Side-chain substitutions in a minibinder against a DUF4402 protein

The target was a DUF4402 domain-containing protein from Bacteroidota.

Target sequence: MRTLKFIFLTAILTGIFHMSAAQNPSSFATSIDGEASITLGIDLRIEKLTDLHFGNIMSQSSGGSVTLNPSTGNVTASSGSFQFMGTSTAATFMLTGLPGQSFLISSGSYPTQITLKNENNYTMTVNNFQFDPSSGQIGNDGTAILKLGGTLNIAANQPGGNYSNTSDLTVTITYQ

Starting minibinder sequence: MRRRRIRSRRREEFLDENGNISLIVTATVYELDDGSYVQDIYLSHPIDAENLTEEEFEEELEEQ

Co-folded model of the target and the binder:
């Protein structure tokens, strides 16, 4: 069925209600009105420009926290002592829509905390997600830039490695 | 509570250079009781950090 291709691709969306096989509701049908939303002039398009990277961090044995500023992409110690190397970036998205229309990221539309894991299943957490901006309008050129940072929490004697989470950082943007 | 009717929904997966998912977008357009429209866009985005041991950090500095 033509209308089900979108759903086949969304089987992964809600990751966990599904997670046993990276599912979301496969019965969640693609609306036949998808083309109609474009003609109504409400269709915010999203392009990711940069990933959220905390960079390369050497933690002291006591651990602490590192905050990535969404506006600058820079990391600083919030507690504890760290040395930083490499490039850190905020997640950066280009929003494309109708000039003057509004977007909003509400305080309840993203996780309070997520867990990162390395290859050996050691963990870190990230919380205090911050947006620049959390609300705004599409510019006269039809675009807006949205940036995202947060706070990485590092335990004492944290094992080395690349800690990541590919699916749990989820955000809802309301566009009107 | 506002009543909403779904008018459309789309889902897109974006891949990085290695074929891994770098962004998932699900966008839903609702028609509201007053005939106006609103769209909710759900994003799923990866995040990472690299923790280095003292030896690895010193090696990276020498390569810089």
């Amino acid at each position: 069925m033509r209308t089900l291709k979108f759903i086949f691709l969304t089987a992964i969306l809600t990751g966990i209600f599904h997670m046993s096989a990276a599912q979301n509701p496969s019965s969640f049908a693609t609306s036949i009105d998808g083309e109609a939303s474009i003609t109504l002039g409400i269709d915010l398009r999203i392009e990711k420009l940069t990933d959220l990277h905390f960079g390369n961090i050497m933690s002291q044995s006591s651990g602490g926290s590192v905050t990535l500023n969404p506006s600058t992409g820079n990391v600083t110690a919030s507690s504890g002592s760290f040395q930083f190397m490499g490039t850190s970036t905020a997640a950066t998205f280009m929003l494309t829509g109708l000039p003057g229309q509004s977007f909003l990221i509400s305080s309840g539309s993203y996780p309070t905390q997520i867990t990162l894991k390395n290859e050996n299943n050691y963990t870190m957490t990230v919380n205090n997600f911050q947006f620049d901006p959390s609300s705004g309008q599409i510019g006269n050129d039809g675009t807006a830039i949205l940036k995202l940072g947060g706070t990485l929490n590092i335990a004492a004697n944290q094992p080395g490695g690349n800690y990541s989470n590919t699916s749990d950082l989820t955000v809802t943007i309301t566009y009107q | 509570m506002r009543r909403r009717r779904i008018r459309s929904r789309r889902r897109e997966e974006f891949l990085d250079e290695n074929g891994n998912i770098s962004l998932i977008v699900t966008a839903t357009v609702y028609e509201l009781d007053d005939g106006s429209y609103v769209q909710d866009i759900y994003l799923s985005h990866p995040i990472d950090a690299e923790n280095l041991t003292e030896e690895e950090f010193e090696e990276e500095l020498e390569e810089q």

All structures and binding outcomes described here came from prediction, not from measurement.

The first variant, Q39E/S44I, ranked far below the starting design. Originally, binder Q39 lay against target I42, D43 and Y175, while binder S44 hydrogen-bonded to the backbone of target S167. The variant could not be placed reliably on the target, and neither substitution could be blamed alone. The starting design remained the template, the best design so far, on which each new variant was built.

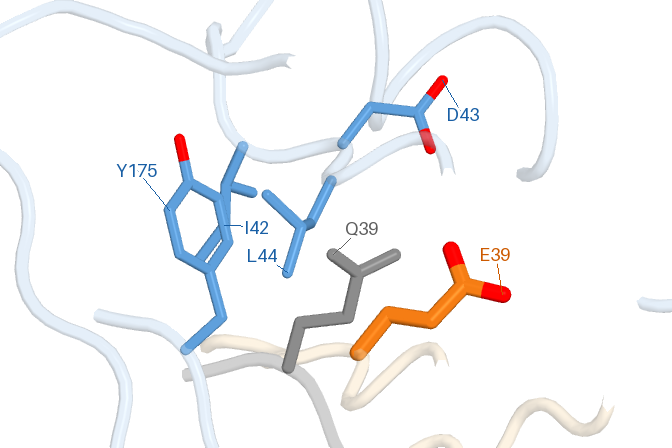
Q39E overlaid on the starting pose, with the old side chain gray, the new one orange, and target I42, D43, L44 and Y175 blue. Dashes in these pictures mark polar contacts in a single prediction; some don't hold up in repeat predictions, and the text doesn't count them.

With Q39E/N51S/E54P, the modelled interface improved, and this became the template. Binder S51 kept the asparagine's hydrogen bonds to the backbone of target Q158, P159 and G161, but released target S59, which now paired with the backbone of binder L52. The smaller serine may have let the strands zip further together, though its share of the gain was not isolated. Binder E39 sat near the like charge of target D43, and binder P54 only grazed target M58.

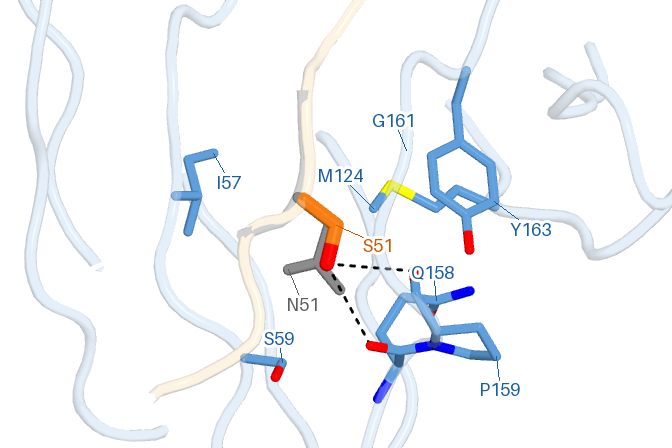
N51S among target S59, M124, Q158, P159, G161 and Y163.

S8E/E56R was predicted to be very harmful. In the template, binder S8 merely brushed target D33, as binder E56 did target G160. A new glutamate might have been repelled by that aspartate, but the variant gave no dependable complex, and such faint contacts explained little.

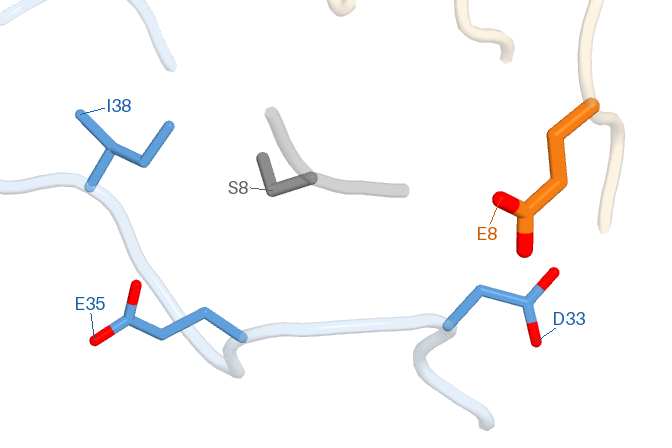
S8E overlaid on the template's pose, near target D33, E35 and I38.

S44I alone was predicted to be harmless, ranking about level with the template, and was not kept. The isoleucine traded a hydrogen bond to the backbone of target S167 for packing against the same residue. Both substitutions of the first variant were thus tolerated alongside N51S/E54P, suggesting that their effect depended on the rest of the binder.

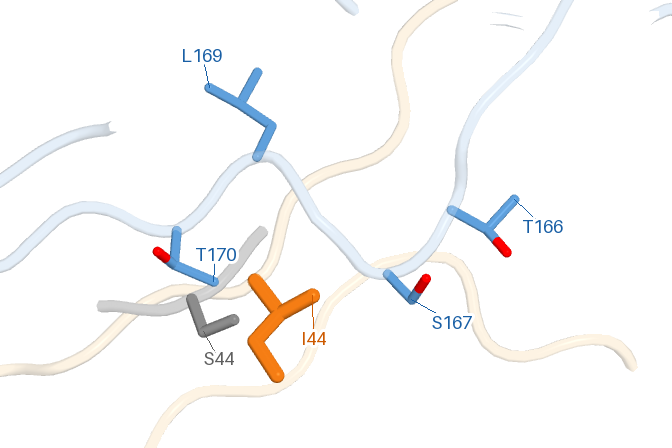
S44I beside target T166, S167, L169 and T170.

E13G ranked far lower and left the binding arrangement uncertain. Binder E13 had hardly reached target S27 and F28, so lost contacts seemed an unlikely cause. Glycine makes a backbone more flexible, and may have destabilized the binder's first strand.

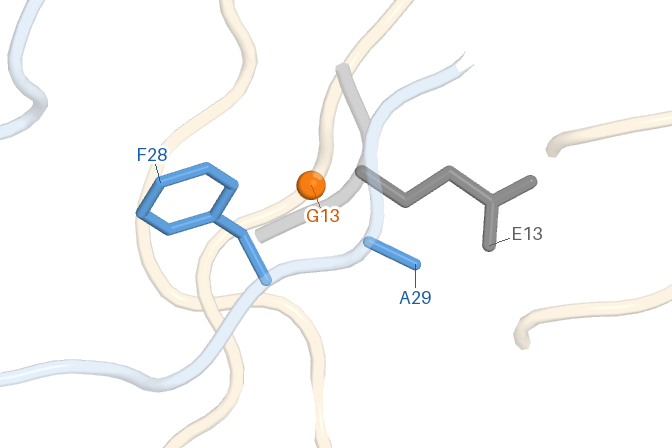
E13G overlaid on the template's pose, near target F28 and A29.

E39D was predicted to weaken binding. Aspartate has the same charge as glutamate but is one carbon shorter. It retained backbone pairing with target Y175, yet lost the packing on target I42 and Y175 and the hydrogen bond to target L44. Binder R10 also lost its salt bridge to target D43. Reach appeared to matter here.

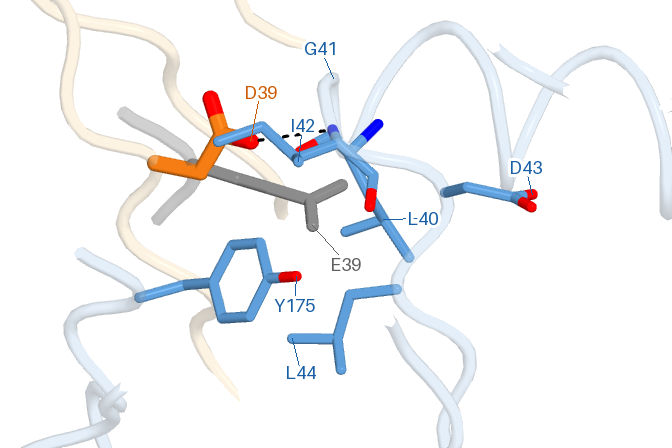
E39D with target I42, D43, L44 and Y175.

I47V/D48S ranked higher and was carried forward. Binder V47 still occupied the hydrophobic pocket of target L52, F54, I114, L116 and L169, though it no longer reached target V126. Binder S48 preserved the backbone pairing and the hydrogen bond to target H53. Valine may have fitted more easily, or serine may have suited the strand better than aspartate, but no new contact accounted for the gain.

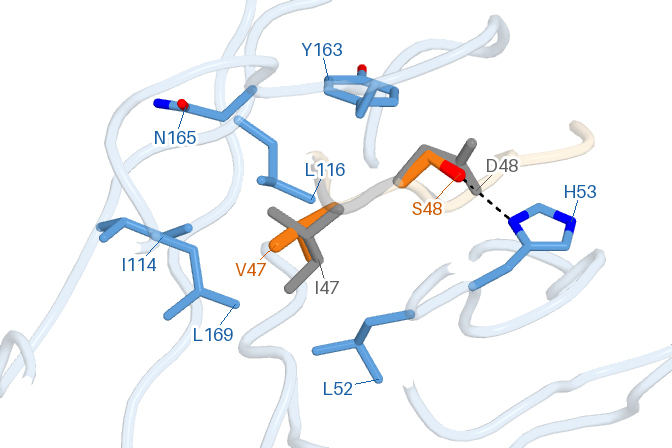
I47V/D48S among target L52, H53, I114, L116 and L169.

Next, E50R was predicted to strengthen binding, and it joined the template. Like the glutamate, the arginine paired through its backbone with target G55 and I57 and rested against target N56 and N162. A hydrogen bond to target N56 disappeared, while binder P46 regained contact with target T166. These small shifts left the benefit unexplained.

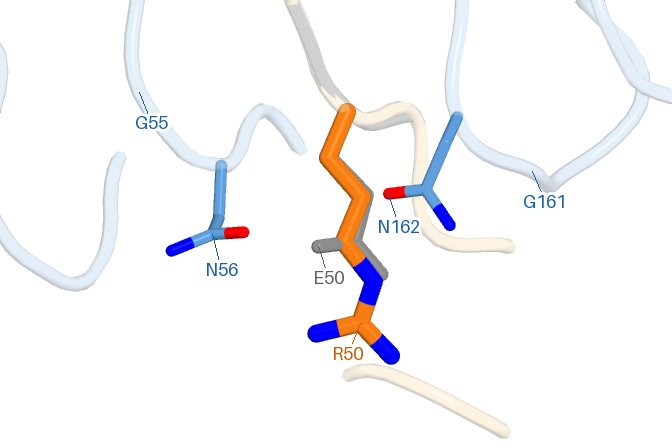
E50R beside target G55, N56, G161 and N162.

The modelled interface deteriorated sharply with E39K/R50Q/E56M. Binder Q50 kept the arginine's contacts, and binder M56 stayed at the fringe. Binder K39 formed no salt bridge with target D43 and lost the hydrogen bond to target L44, while binder R10 let go of both residues. The lysine may have repelled that arginine, although it was never tested alone.

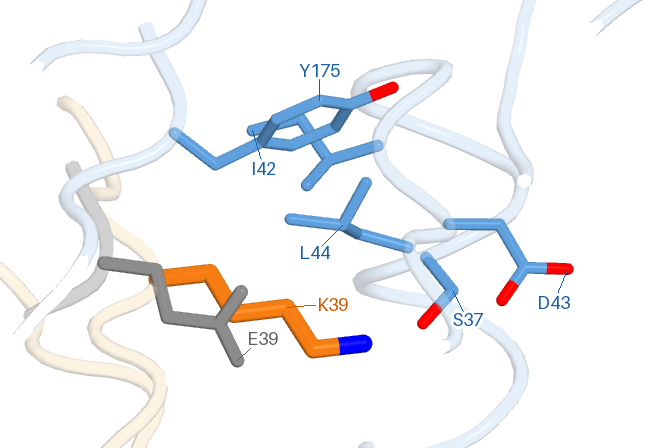
E39K with target I42, D43, L44 and Y175.

L43Y/L61F ranked lower than the template. Each aromatic ring added packing, binder Y43 against target V171 and binder F61 against target N56. Elsewhere, however, binder E39 and I41 lost their packing on target Y175 and I173, respectively. The extra bulk may have pushed the neighboring strand contacts out of place.

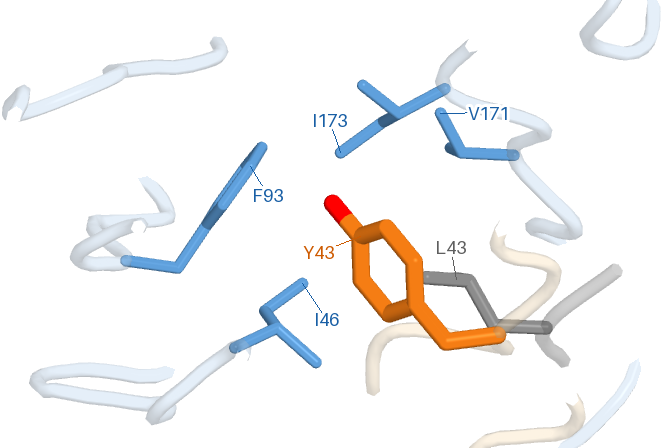
L43Y among target I46, F93, V171 and I173.

P46D/V47A was predicted to weaken binding greatly, and no trustworthy complex emerged. Binder P46 had rested on target T166, and binder V47 had filled the hydrophobic pocket. Alanine probably left that pocket underfilled, while aspartate may have been repelled by target D51. The two effects could not be separated.

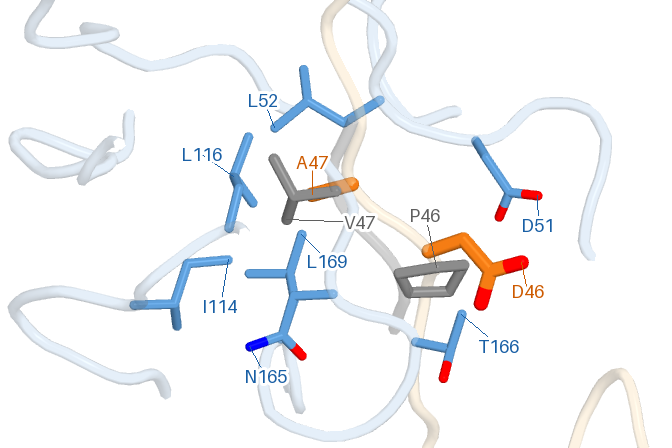
P46D/V47A with target D51, L52, I114, L116 and T166.

The binder substitution L52K was predicted to be harmful. Backbone pairing with target I57 and S59 survived, but the side chain left target M85 for target N56. Leucine was plausibly a better partner than charged lysine for the greasy methionine.

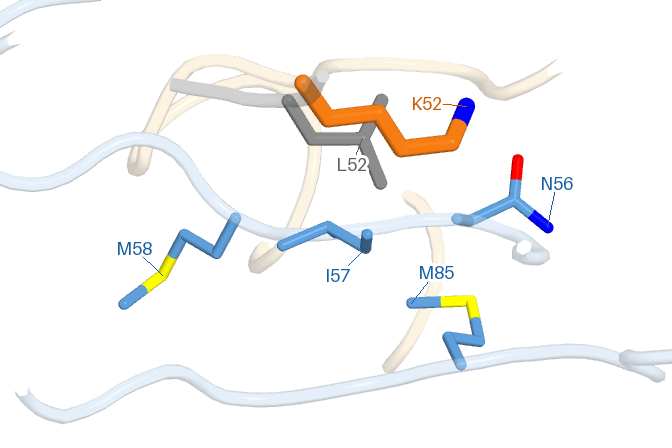
Binder L52K beside target N56, I57, M58 and M85.

V47D ranked far lower, with no reliable placement on the target. Valine had nestled among target L52, F54, I114, L116 and L169. Burying a carboxylate there would strip away its water without offering a countercharge, a likely reason for so large a loss from one substitution.

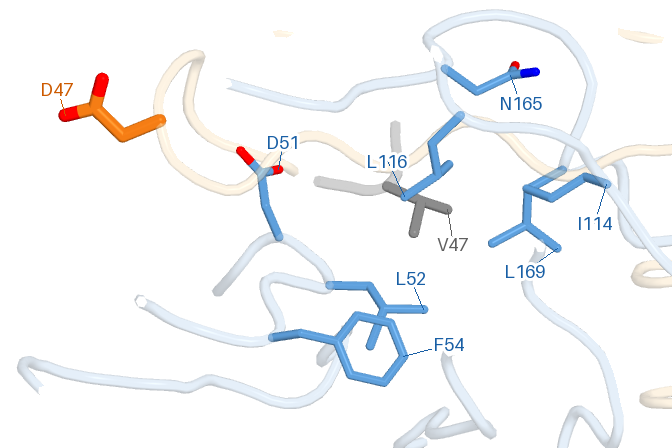
V47D overlaid on the template's pose, among target L52, F54, I114, L116 and L169.

R7I was predicted to be helpful and entered the template. Binder R7 had made no lasting contact, and the isoleucine only skimmed target A36. Contacts appeared elsewhere, including binder V29 with target S37 and binder S44 with target S167. Since isoleucine favors strands, it may have acted indirectly by steadying the binder's sheet.

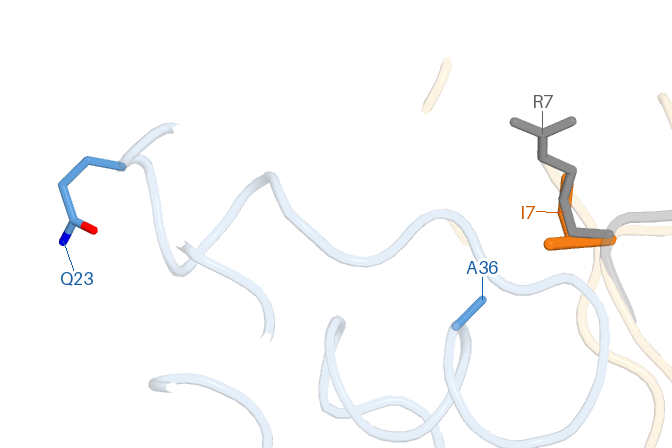
R7I near target Q23 and A36.

With H45I/P46K the modelled interface improved, and both substitutions were kept. Binder I45 gave up the histidine's contacts with target K48, A91 and L52, stayed against target F93 and L169, and gained target L148 and V171, a nonpolar setting that suits isoleucine. Binder K46 still lay against target D51 and T166 and added a backbone hydrogen bond to target L52, plausibly using the amide hydrogen that proline lacks. Either change, or both, could have helped.

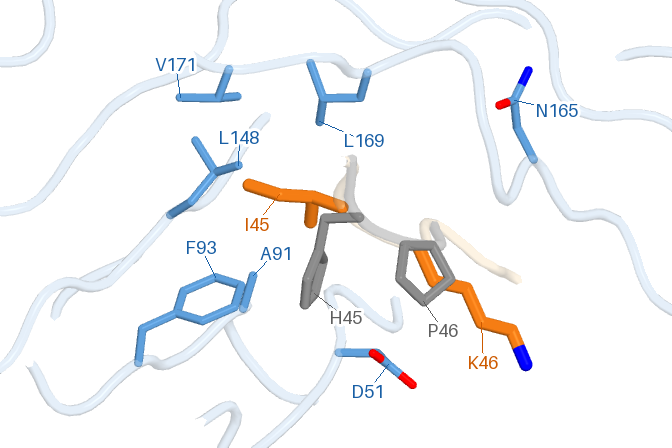
H45I/P46K among target D51, F93, L148, L169 and V171.

R10L/L52E/L61V ranked far below this new template. Binder L10 lost the arginine's salt bridge to target D43 and hydrogen bond to target L44, and binder V61 fell short of target M85. Binder E52 gained a hydrogen bond to target N56 and packing on target M58 and M85, apparently without making up for the losses.

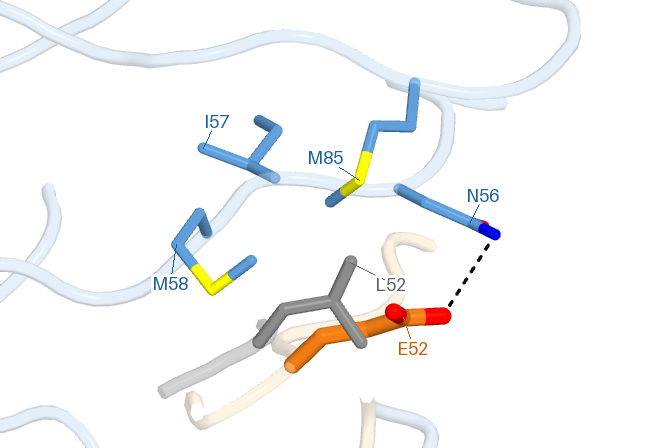
Binder L52E beside target N56, I57, M58 and M85.

A large drop in binding was predicted for E12V/F14L. Binder L14 packed more closely on target I46 than the phenylalanine had, but binder V12 could not replace the glutamate's salt bridge to target R45. Losing that charge pair was a plausible cause, though not an isolated one.

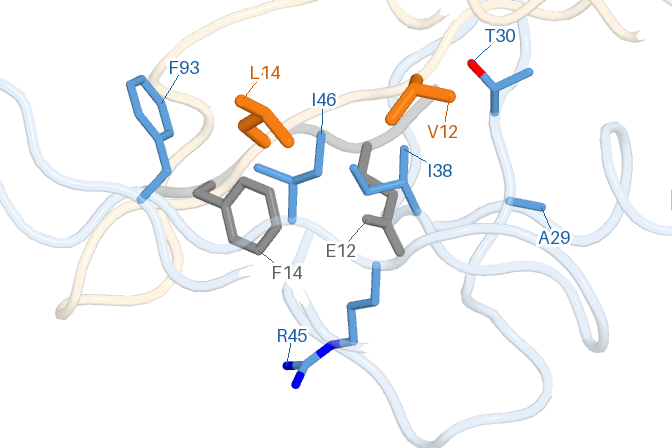
E12V/F14L with target I38, R45, I46 and F93.

R5Q ranked lower and was set aside. Neither side chain held a steady contact with the target. Far along the binder, S44 lost its hold on target S167, but the contacts gave no direct explanation for the decline.

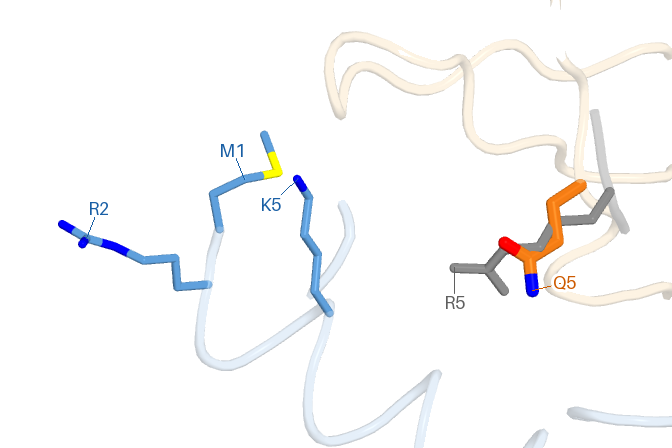
R5Q near target M1, R2 and K5.

The best design overall was therefore the template reached with H45I/P46K. It carried R7I/Q39E/H45I/P46K/I47V/D48S/E50R/N51S/E54P, ranked far above the start, and had a confidently predicted interface.

Final sequence: MRRRRIISRRREEFLDENGNISLIVTATVYELDDGSYVEDIYLSIKVSARSLTPEEFEEELEEQ

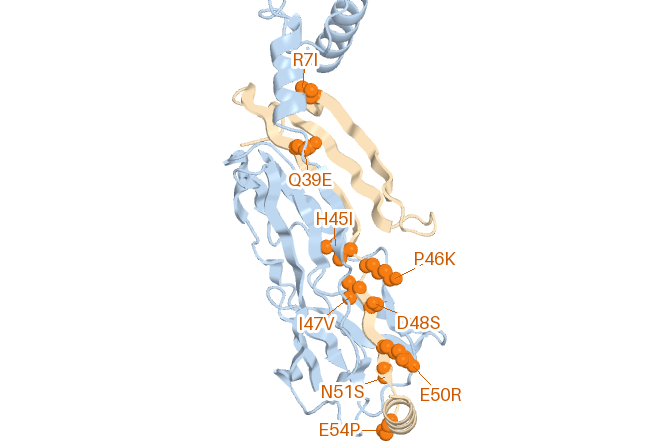
The final complex, with the target pale blue, the binder pale orange, and side chains that differ from the start as orange spheres.

Taken together, the predictions favored a binder whose residues 39 to 52 paired backbone to backbone with the target. Along that stretch, they favored aliphatic side chains at binder positions 41, 43, 45 and 47, facing the target's hydrophobic residues, and leucine at 52. Binder position 39 suited glutamate or glutamine, both able to hydrogen-bond to target L44. Arginine was preferred over glutamate at binder position 50, while lysine at 46 and serines at 48 and 51 belonged to favorable combinations. On the flanks, binder R10 and E12 formed salt bridges with target D43 and R45, and binder F57 and L61 covered the patch around target M85.

The predictions argued against aspartate at binder positions 39 and 47, lysine at 52 and glycine at 13. Less certainly, because the substitutions came in groups, they disfavored alanine at 47, lysine at 39, aromatic rings at 43 and 61, and removal of either salt bridge. They also favored isoleucine at binder position 7 and arginine at 5, so even residues with little or no target contact could not be treated as free to change.